Researcher: The target is a bacterial cytochrome c: MQRRTRAMTRTSGFIRSAAVAAAGLWLVSSAAPTAHAQDAKQLYEKNCNSCHGPSGKGDGPASKILKPAPADFAVVFKGMADADIAKIIKEGGKAVGKSPTMPGYGSKLTDDQIKGIVEYAKGLPPK

The starting design is a 63-residue minibinder: SEDERMLIEGFMMAMGSLMKFLKDALEKGDEAEARKTMRQIRDLIRAFMKEMLESFILPALQQ

A model of the two together, with the target as the first chain:
């Protein structure tokens, strides 16, 4: 007597398929985090590159008009904690006793974005 | 050109920073700091105009 596995299974199959599709969309949406990971390079290019240059040598096109010259990261990052570098970016050069031509970014960028820029900029000097 | 655009962007960032400090000095009545900052602004504008002329304007006129 194998009559208990009848037509009700067909209806359940359709509903299960719809639920899986909905869950799949949520996972894809939740699994698209890479936009934040790539923001650091884009933020550096928009905010830092003009002065510090693509390799952090202090040789960007605007370096020629700045006094003092923009920092070379290979020189100035030696012995600096990431938090100290982030403070300079957040508050600007003058607030930490450095160049008044380097603006603070605390009102334009989040602390996470600034941390990302620090990590990106520290990767630019040769080892 | 991309280099010209980046020069202008860097100038605007540096000028914005100096103008903030000038405003702060004037609000505090700190005349010495205000005069120093105004000289820095003058020197930045002069350097910018010189660089624009020598690197972009004069070469474009010689084509």
């Amino acid at each position: 007597m194998q009559r208990r596995t009848r037509a009700m299974t067909r209806t359940s199959g359709f509903i299960r398929s719809a639920a899986v599709a909905a869950a799949g969309l949520w996972l894809v949406s939740s699994a698209a985090p890479t936009a934040h990971a790539q923001d650091a390079k884009q933020l550096y290019e928009k905010n830092c590159n003009s002065c510090h240059g693509p390799s952090g040598k202090g040789d960007g096109p605007a370096s020629k008009i700045l006094k003092p010259a923009p920092a070379d990261f290979a020189v100035v990052f030696k012995g600096m904690a990431d938090a100290d570098i982030a403070k300079i970016i957040k508050e600007g050069g003058k607030a930490v006793g450095k160049s008044p031509t380097m603006p603070g970014y605390g009102s334009k960028l989040t602390d996470d974005q600034i941390k990302g820029i620090v990590e990106y900029a520290k990767g630019l000097p040769p080892k | 050109s991309e280099d010209e655009r980046m020069l202008i962007e860097g100038f605007m960032m540096a000028m914005g920073s100096l103008m903030k400090f000038l405003k702060d000095a004037l609000e505090k009545g700190d005349e010495a700091e205000a005069r120093k900052t105004m000289r820095q602004i003058r020197d930045l504008i002069r350097a910018f105009m010189k660089e624009m002329l020598e690197s972009f304007i004069l070469p474009a006129l010689q084509q």

Where do they meet?

Modeller: The binder's first helix runs past target Pro61, Ser50 and Asn47 to the loop spanning Pro100 to Pro103. Both binder helices surround target Ile65, while binder Glu33 and Glu51 form salt bridges with target Lys94 and Lys64, respectively. All structures, gains, losses and ties here are computed, not measured.

Researcher: I need a binder at least as good as the start. Does D3E/E51D clear that bar?

Modeller: No, it is predicted to fall short. Binder Glu3 only grazes target Pro61, where Asp3 rested against it. The shorter Asp51 keeps the salt bridge to target Lys64 but loses packing there and on Ile65. Either swap could be responsible.

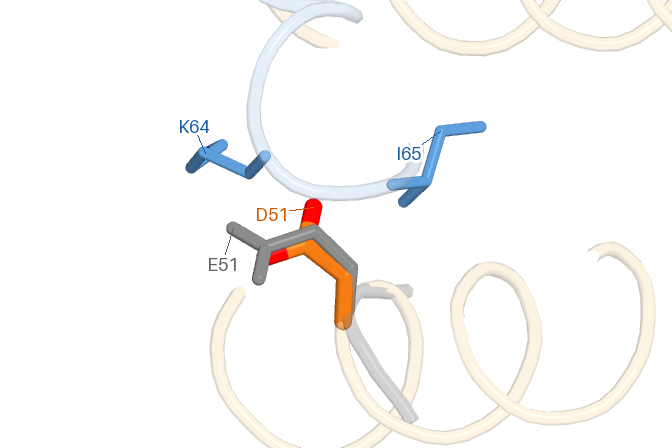
E51D beside target Lys64 and Ile65, with the old side chain gray, the new one orange and target residues blue. These views use one predicted model apiece and draw its polar contacts as dashes; the description keeps to bonds found in a majority of the models.

Researcher: Which direction does binding move with E4M/M13L?

Modeller: Upward, in the prediction, making this the best design so far. Binder position 4 has no lasting target contact either way, and Leu13 lies against target Asn47 as methionine did. Leucine's lower flexibility might help, but the contacts don't explain the gain or separate these first-helix swaps.

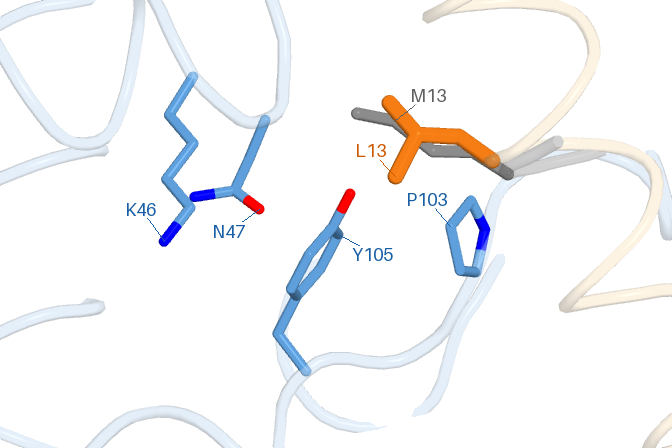
M13L with target Lys46, Asn47, Pro103 and Tyr105.

Researcher: What happens when S17Y/A47L is added?

Modeller: Predicted binding drops sharply. Binder Ser17 hydrogen-bonds to the backbone of target Pro100, whereas tyrosine bonds to that of Glu91. On the second helix, Leu47 keeps target Ile65 and adds Lys67. Losing serine's close fit to the loop may be the cost, though Leu47 could contribute.

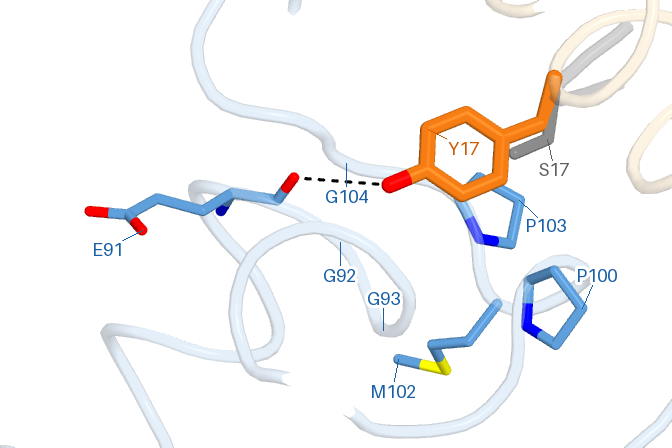
S17Y with target Glu91, Pro100, Met102 and Pro103.

Researcher: Does M6Q at least equal the best design so far?

Modeller: Yes, it is a predicted match, and ties aren't carried forward. Binder Gln6 keeps target Pro61 and trades Asn49 for Ser50, while binder Glu9 loses its hydrogen bond to that serine. This partly polar patch seems to accept either side chain.

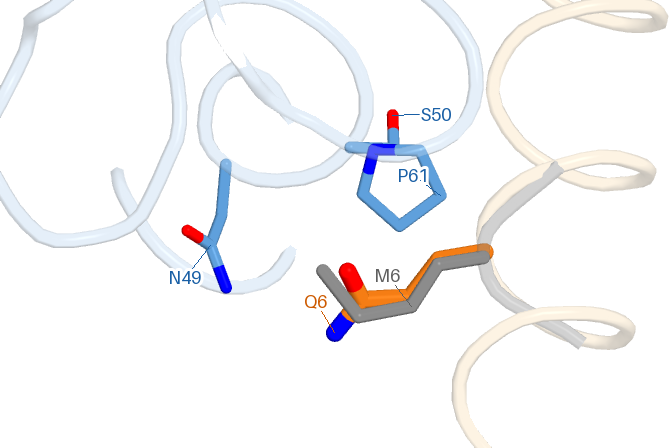
M6Q near target Asn49, Ser50 and Pro61.

Researcher: Which way does L13F/L44I take binding?

Modeller: Downward, as modelled. Binder Phe13 still meets target Asn47, and Ile44 still meets target Ile65. Binder Glu9 loses its hydrogen bond, but that was tolerated in the previous round, so the bulkier ring or altered branching may fit less well.

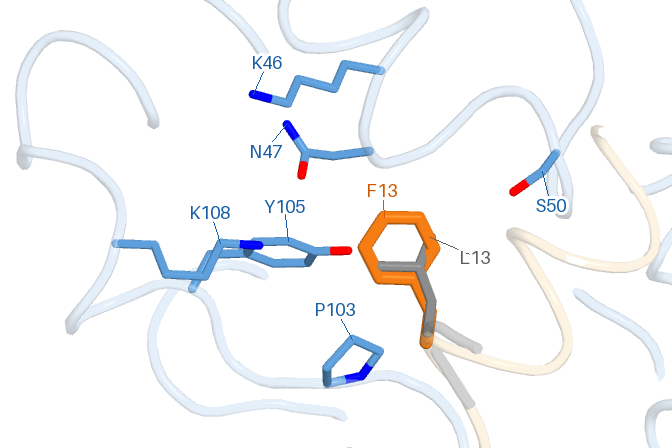
L13F with target Asn47, Ser50, Pro103 and Tyr105.

Researcher: What becomes of binding with S17F/L18W?

Modeller: It is expected to fall steeply. Binder Ser17 and Leu18 sit against target Pro100 and Thr101, but the variant cannot be placed reliably. Two large aromatics may crowd that loop, and phenylalanine lacks serine's hydrogen-bonding hydroxyl.

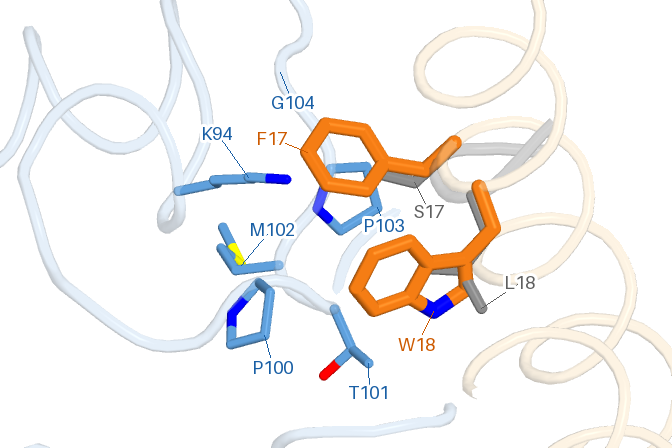
S17F/L18W with target Lys94 and Pro100 through Gly104.

Researcher: Does L13S/E51D hold up against the best design so far?

Modeller: No, its predicted binding is weaker. Binder Ser13 leaves target Asn47 and merely brushes Thr101, Pro103 and Tyr105. Binder Asp51 retains its salt bridge but again loses target Ile65. Both swaps shorten a side chain, plausibly sacrificing useful packing.

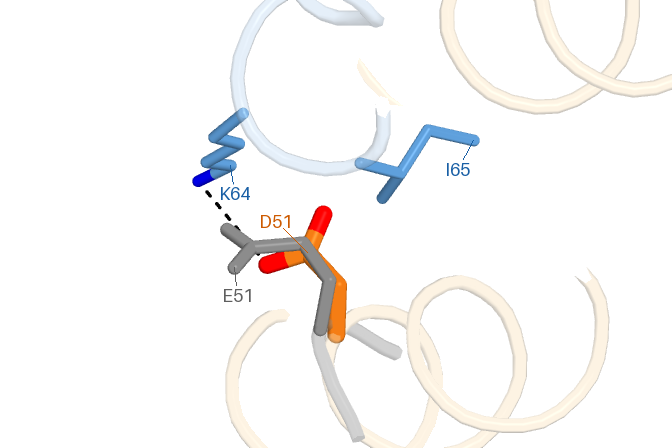
E51D next to target Lys64 and Ile65.

Researcher: Where does D3I/F21Y move binding?

Modeller: Nowhere; the prediction stays flat. Binder Ile3 settles against target Pro61, which Asp3 only skims in the best design so far. Tyr21 keeps phenylalanine's contacts with target Lys94 and Pro100. The extra packing and hydroxyl bring no evident net benefit.

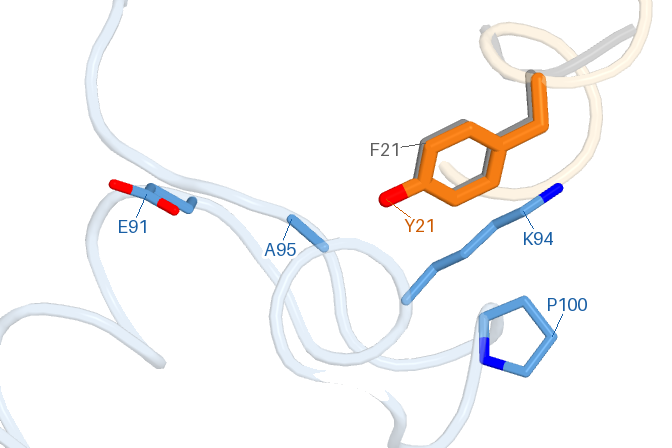
F21Y with target Glu91, Lys94, Ala95 and Pro100.

Researcher: What happens with M6F/E51D?

Modeller: Computed binding goes down. Binder Phe6 keeps target Pro61 and exchanges Asn49 for Ser50. Asp51 again holds the salt bridge to target Lys64 without reaching Ile65. That recurring loss suggests glutamate's extra carbon matters, although E51D never appears alone.

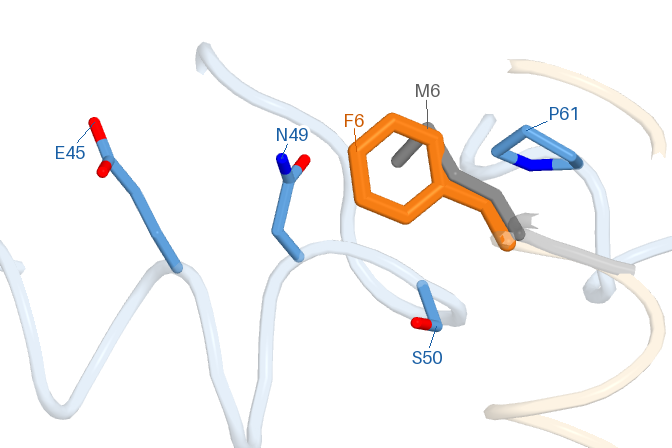
M6F with target Glu45, Asn49, Ser50 and Pro61.

Researcher: Is L7M at least as good as the best design so far?

Modeller: No, it is predicted to bind less well. Leu7, on the binder's first helix, touches target Pro61, Ala62 and Ile65; methionine keeps only Pro61. Both are hydrophobic, so leucine's branched shape probably fills this patch better.

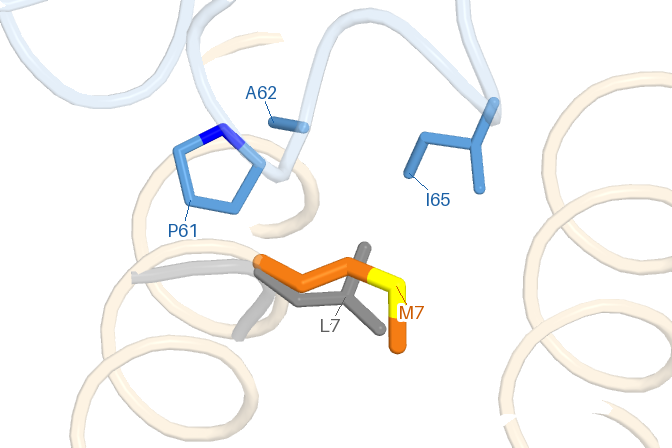
L7M beside target Pro61, Ala62 and Ile65.

Researcher: Which direction does E9N send binding?

Modeller: Neither; it is modelled as level. Binder Asn9 preserves the hydrogen bond to target Ser50 and adds one to the backbone of Lys46. Such bonds compete with water, which may explain the lack of gain.

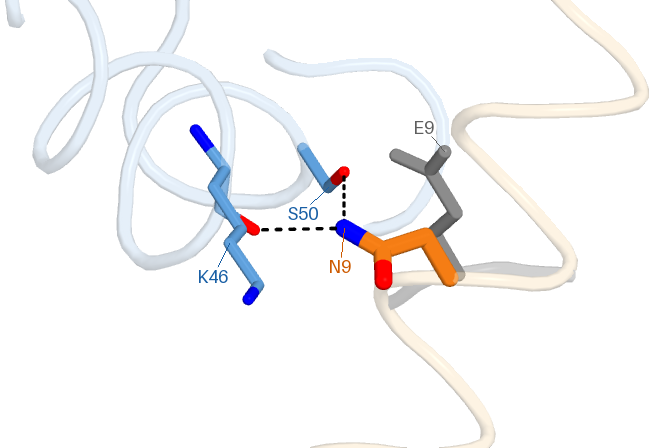
E9N with target Lys46 and Ser50.

Researcher: What does F21N do to binding?

Modeller: It is predicted to rise, and this becomes the best design so far. Binder Asn21 still lies against target Lys94, and replaces the ring's packing on Pro100 with a hydrogen bond to its backbone. Elsewhere, binder Ser17 gains a bond to the target Met102 backbone, Glu33 gains packing against target Lys94, and Gln40 meets target Pro100. A smaller, polar side chain apparently lets the binder seat more closely on this loop.

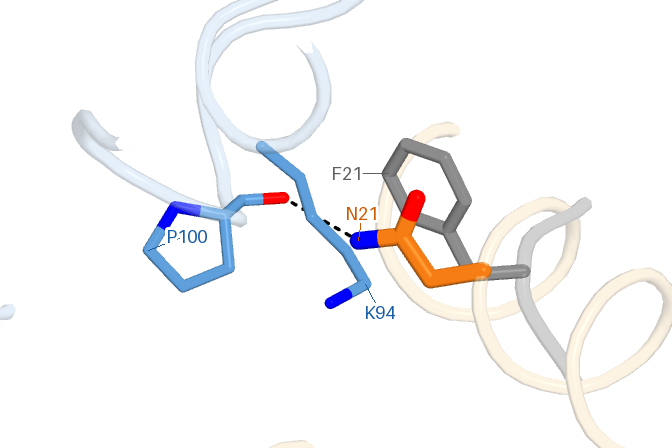
F21N beside target Lys94 and Pro100.

Researcher: Built on that design, does A14N/S17I clear the bar?

Modeller: No, it falls far short in the prediction, with no dependable placement. Binder Ala14 had rested on target Thr101, and Ser17 had bonded to the loop's backbone. Isoleucine's side chain cannot make those bonds, and either swap may add too much bulk.

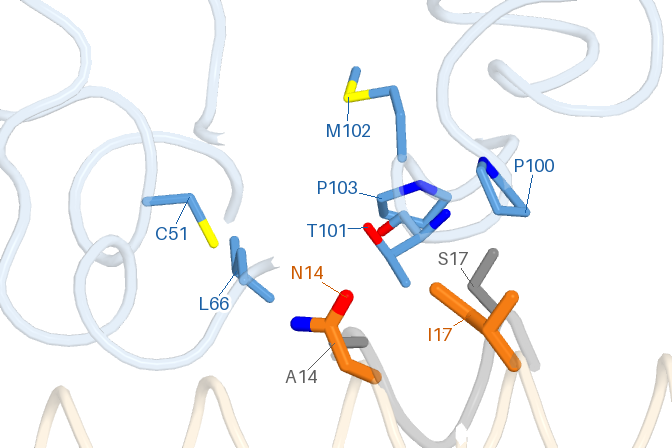
A14N/S17I with target Cys51, Leu66 and Pro100 through Pro103.

Researcher: Which way does binding go with E9K/Q40R?

Modeller: It is expected to stay flat. Binder Lys9 leans on target Ser50, which Glu9 now hardly reaches, and Arg40 meets target Pro100 as glutamine did. Neither new positive charge finds a salt bridge.

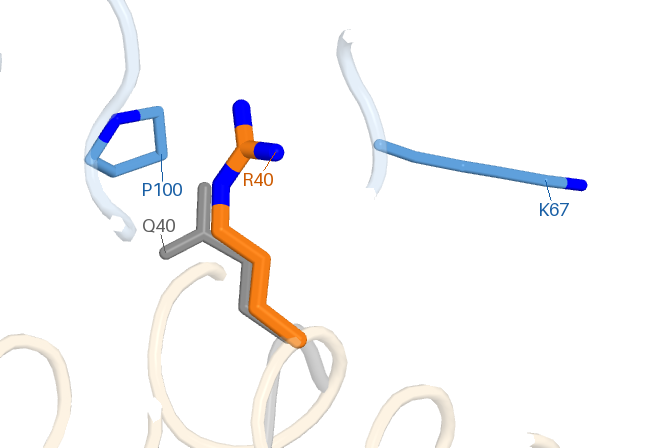
Q40R near target Lys67 and Pro100.

Researcher: What happens in the A47T variant?

Modeller: Predicted binding stays put. Binder Thr47 retains alanine's contact with target Ile65 and adds a hydrogen bond to its backbone. The cost of stripping water from the hydroxyl may offset that bond.

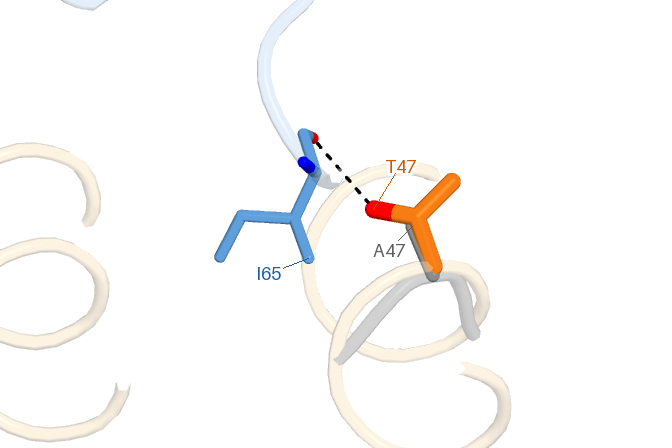
A47T beside target Ile65.

Researcher: Can M6T/S17Q match the best design so far?

Modeller: No, it is computed to be weaker. Binder Thr6 keeps target Ser50 and Pro61 but loses Asn49. Binder Gln17 bonds to the target backbone at Gly104 instead of Pro100 and Met102. Glutamine may be too long to stand in for serine, though Thr6 could share the blame.

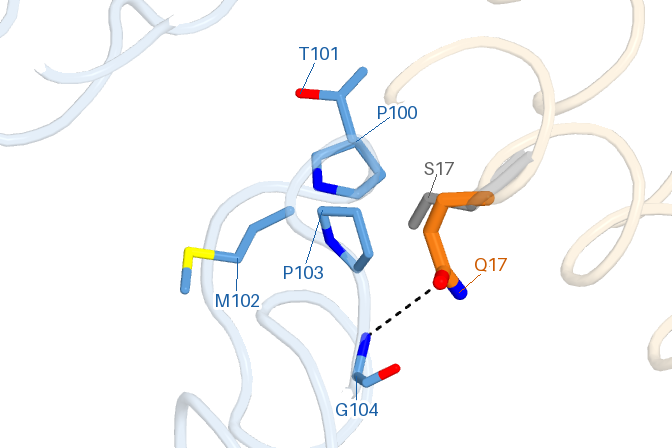
S17Q with target Pro100 through Gly104.

Researcher: Where does binding go with G10E?

Modeller: Far downward, by prediction, and the variant's position on the target is uncertain. Gly10, on the binder's first helix, lightly touches target Ser50, Cys51 and Ala62. There is probably no room for a long, charged side chain, so even a position with little contact can matter.

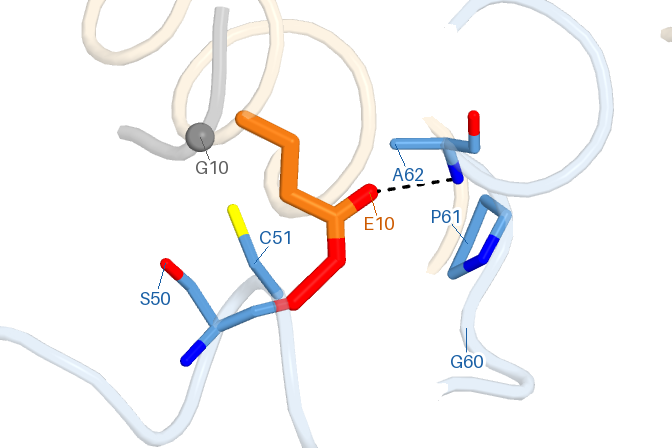
G10E with target Ser50, Cys51, Gly60, Pro61 and Ala62.

Researcher: How does binding respond to E9T?

Modeller: It is predicted to hold steady. Binder Thr9 makes fuller contact with target Ser50 than glutamate does, but as with asparagine, the swap seems to matter little.

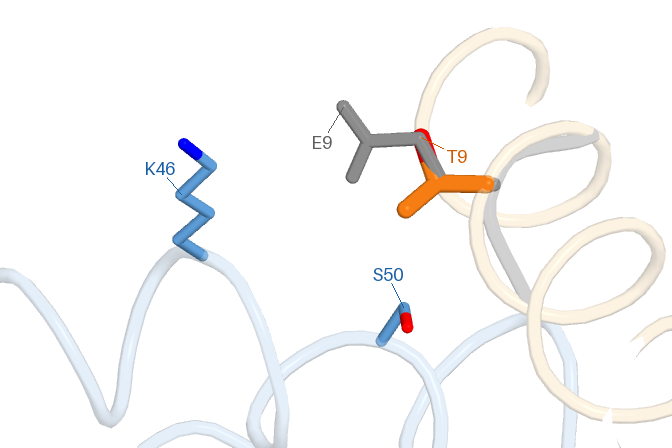
E9T near target Lys46 and Ser50.

Researcher: Does Q40Y keep pace with the best design so far?

Modeller: Yes, the two are modelled as about equal. Binder Tyr40 rests on target Pro100 just as glutamine does. Aromatic rings often pair well with proline, but no advantage emerges here.

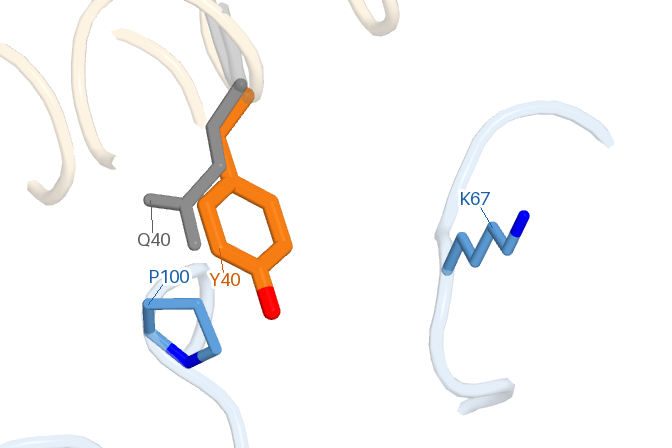
Q40Y with target Lys67 and Pro100.

Researcher: Which design is best overall?

Modeller: The one carrying E4M/M13L/F21N, predicted to bind far better than the start, with a confidently modelled interface: SEDMRMLIEGFMLAMGSLMKNLKDALEKGDEAEARKTMRQIRDLIRAFMKEMLESFILPALQQ

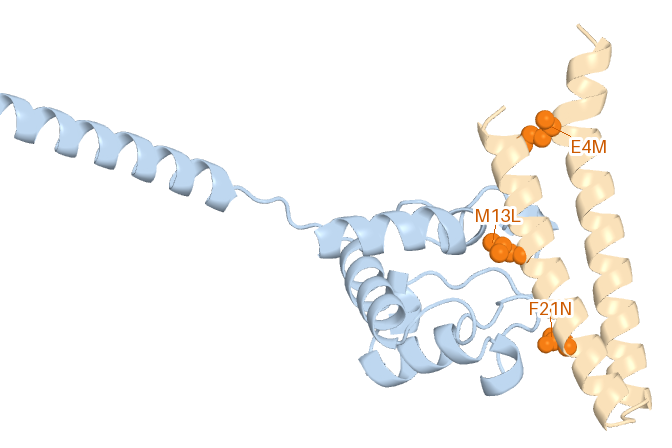
The whole final complex, with the target pale blue, the binder pale orange and side chains that differ from the start as orange spheres.

Researcher: What does this target want from a binder?

Modeller: The predictions favor small polar side chains that bond to the target backbone at Pro100 and Met102: binder Ser17 and Asn21, supported by Ala14 and Leu18. Around target Ile65 they favor hydrophobic packing from binder Leu7, Phe11, Leu44, Ala47 and Phe48. Binder Glu33 and Glu51 pair with target Lys94 and Lys64, and Leu13 suits target Asn47, though its gain came together with Met4.

Binder positions 6, 9, 40 and 47 tolerate some change without predicted benefit. The predictions argue against glutamate in place of Gly10 and methionine in place of Leu7. They also discourage enlarging Ser17 or shortening Glu51, although that evidence comes only from paired swaps.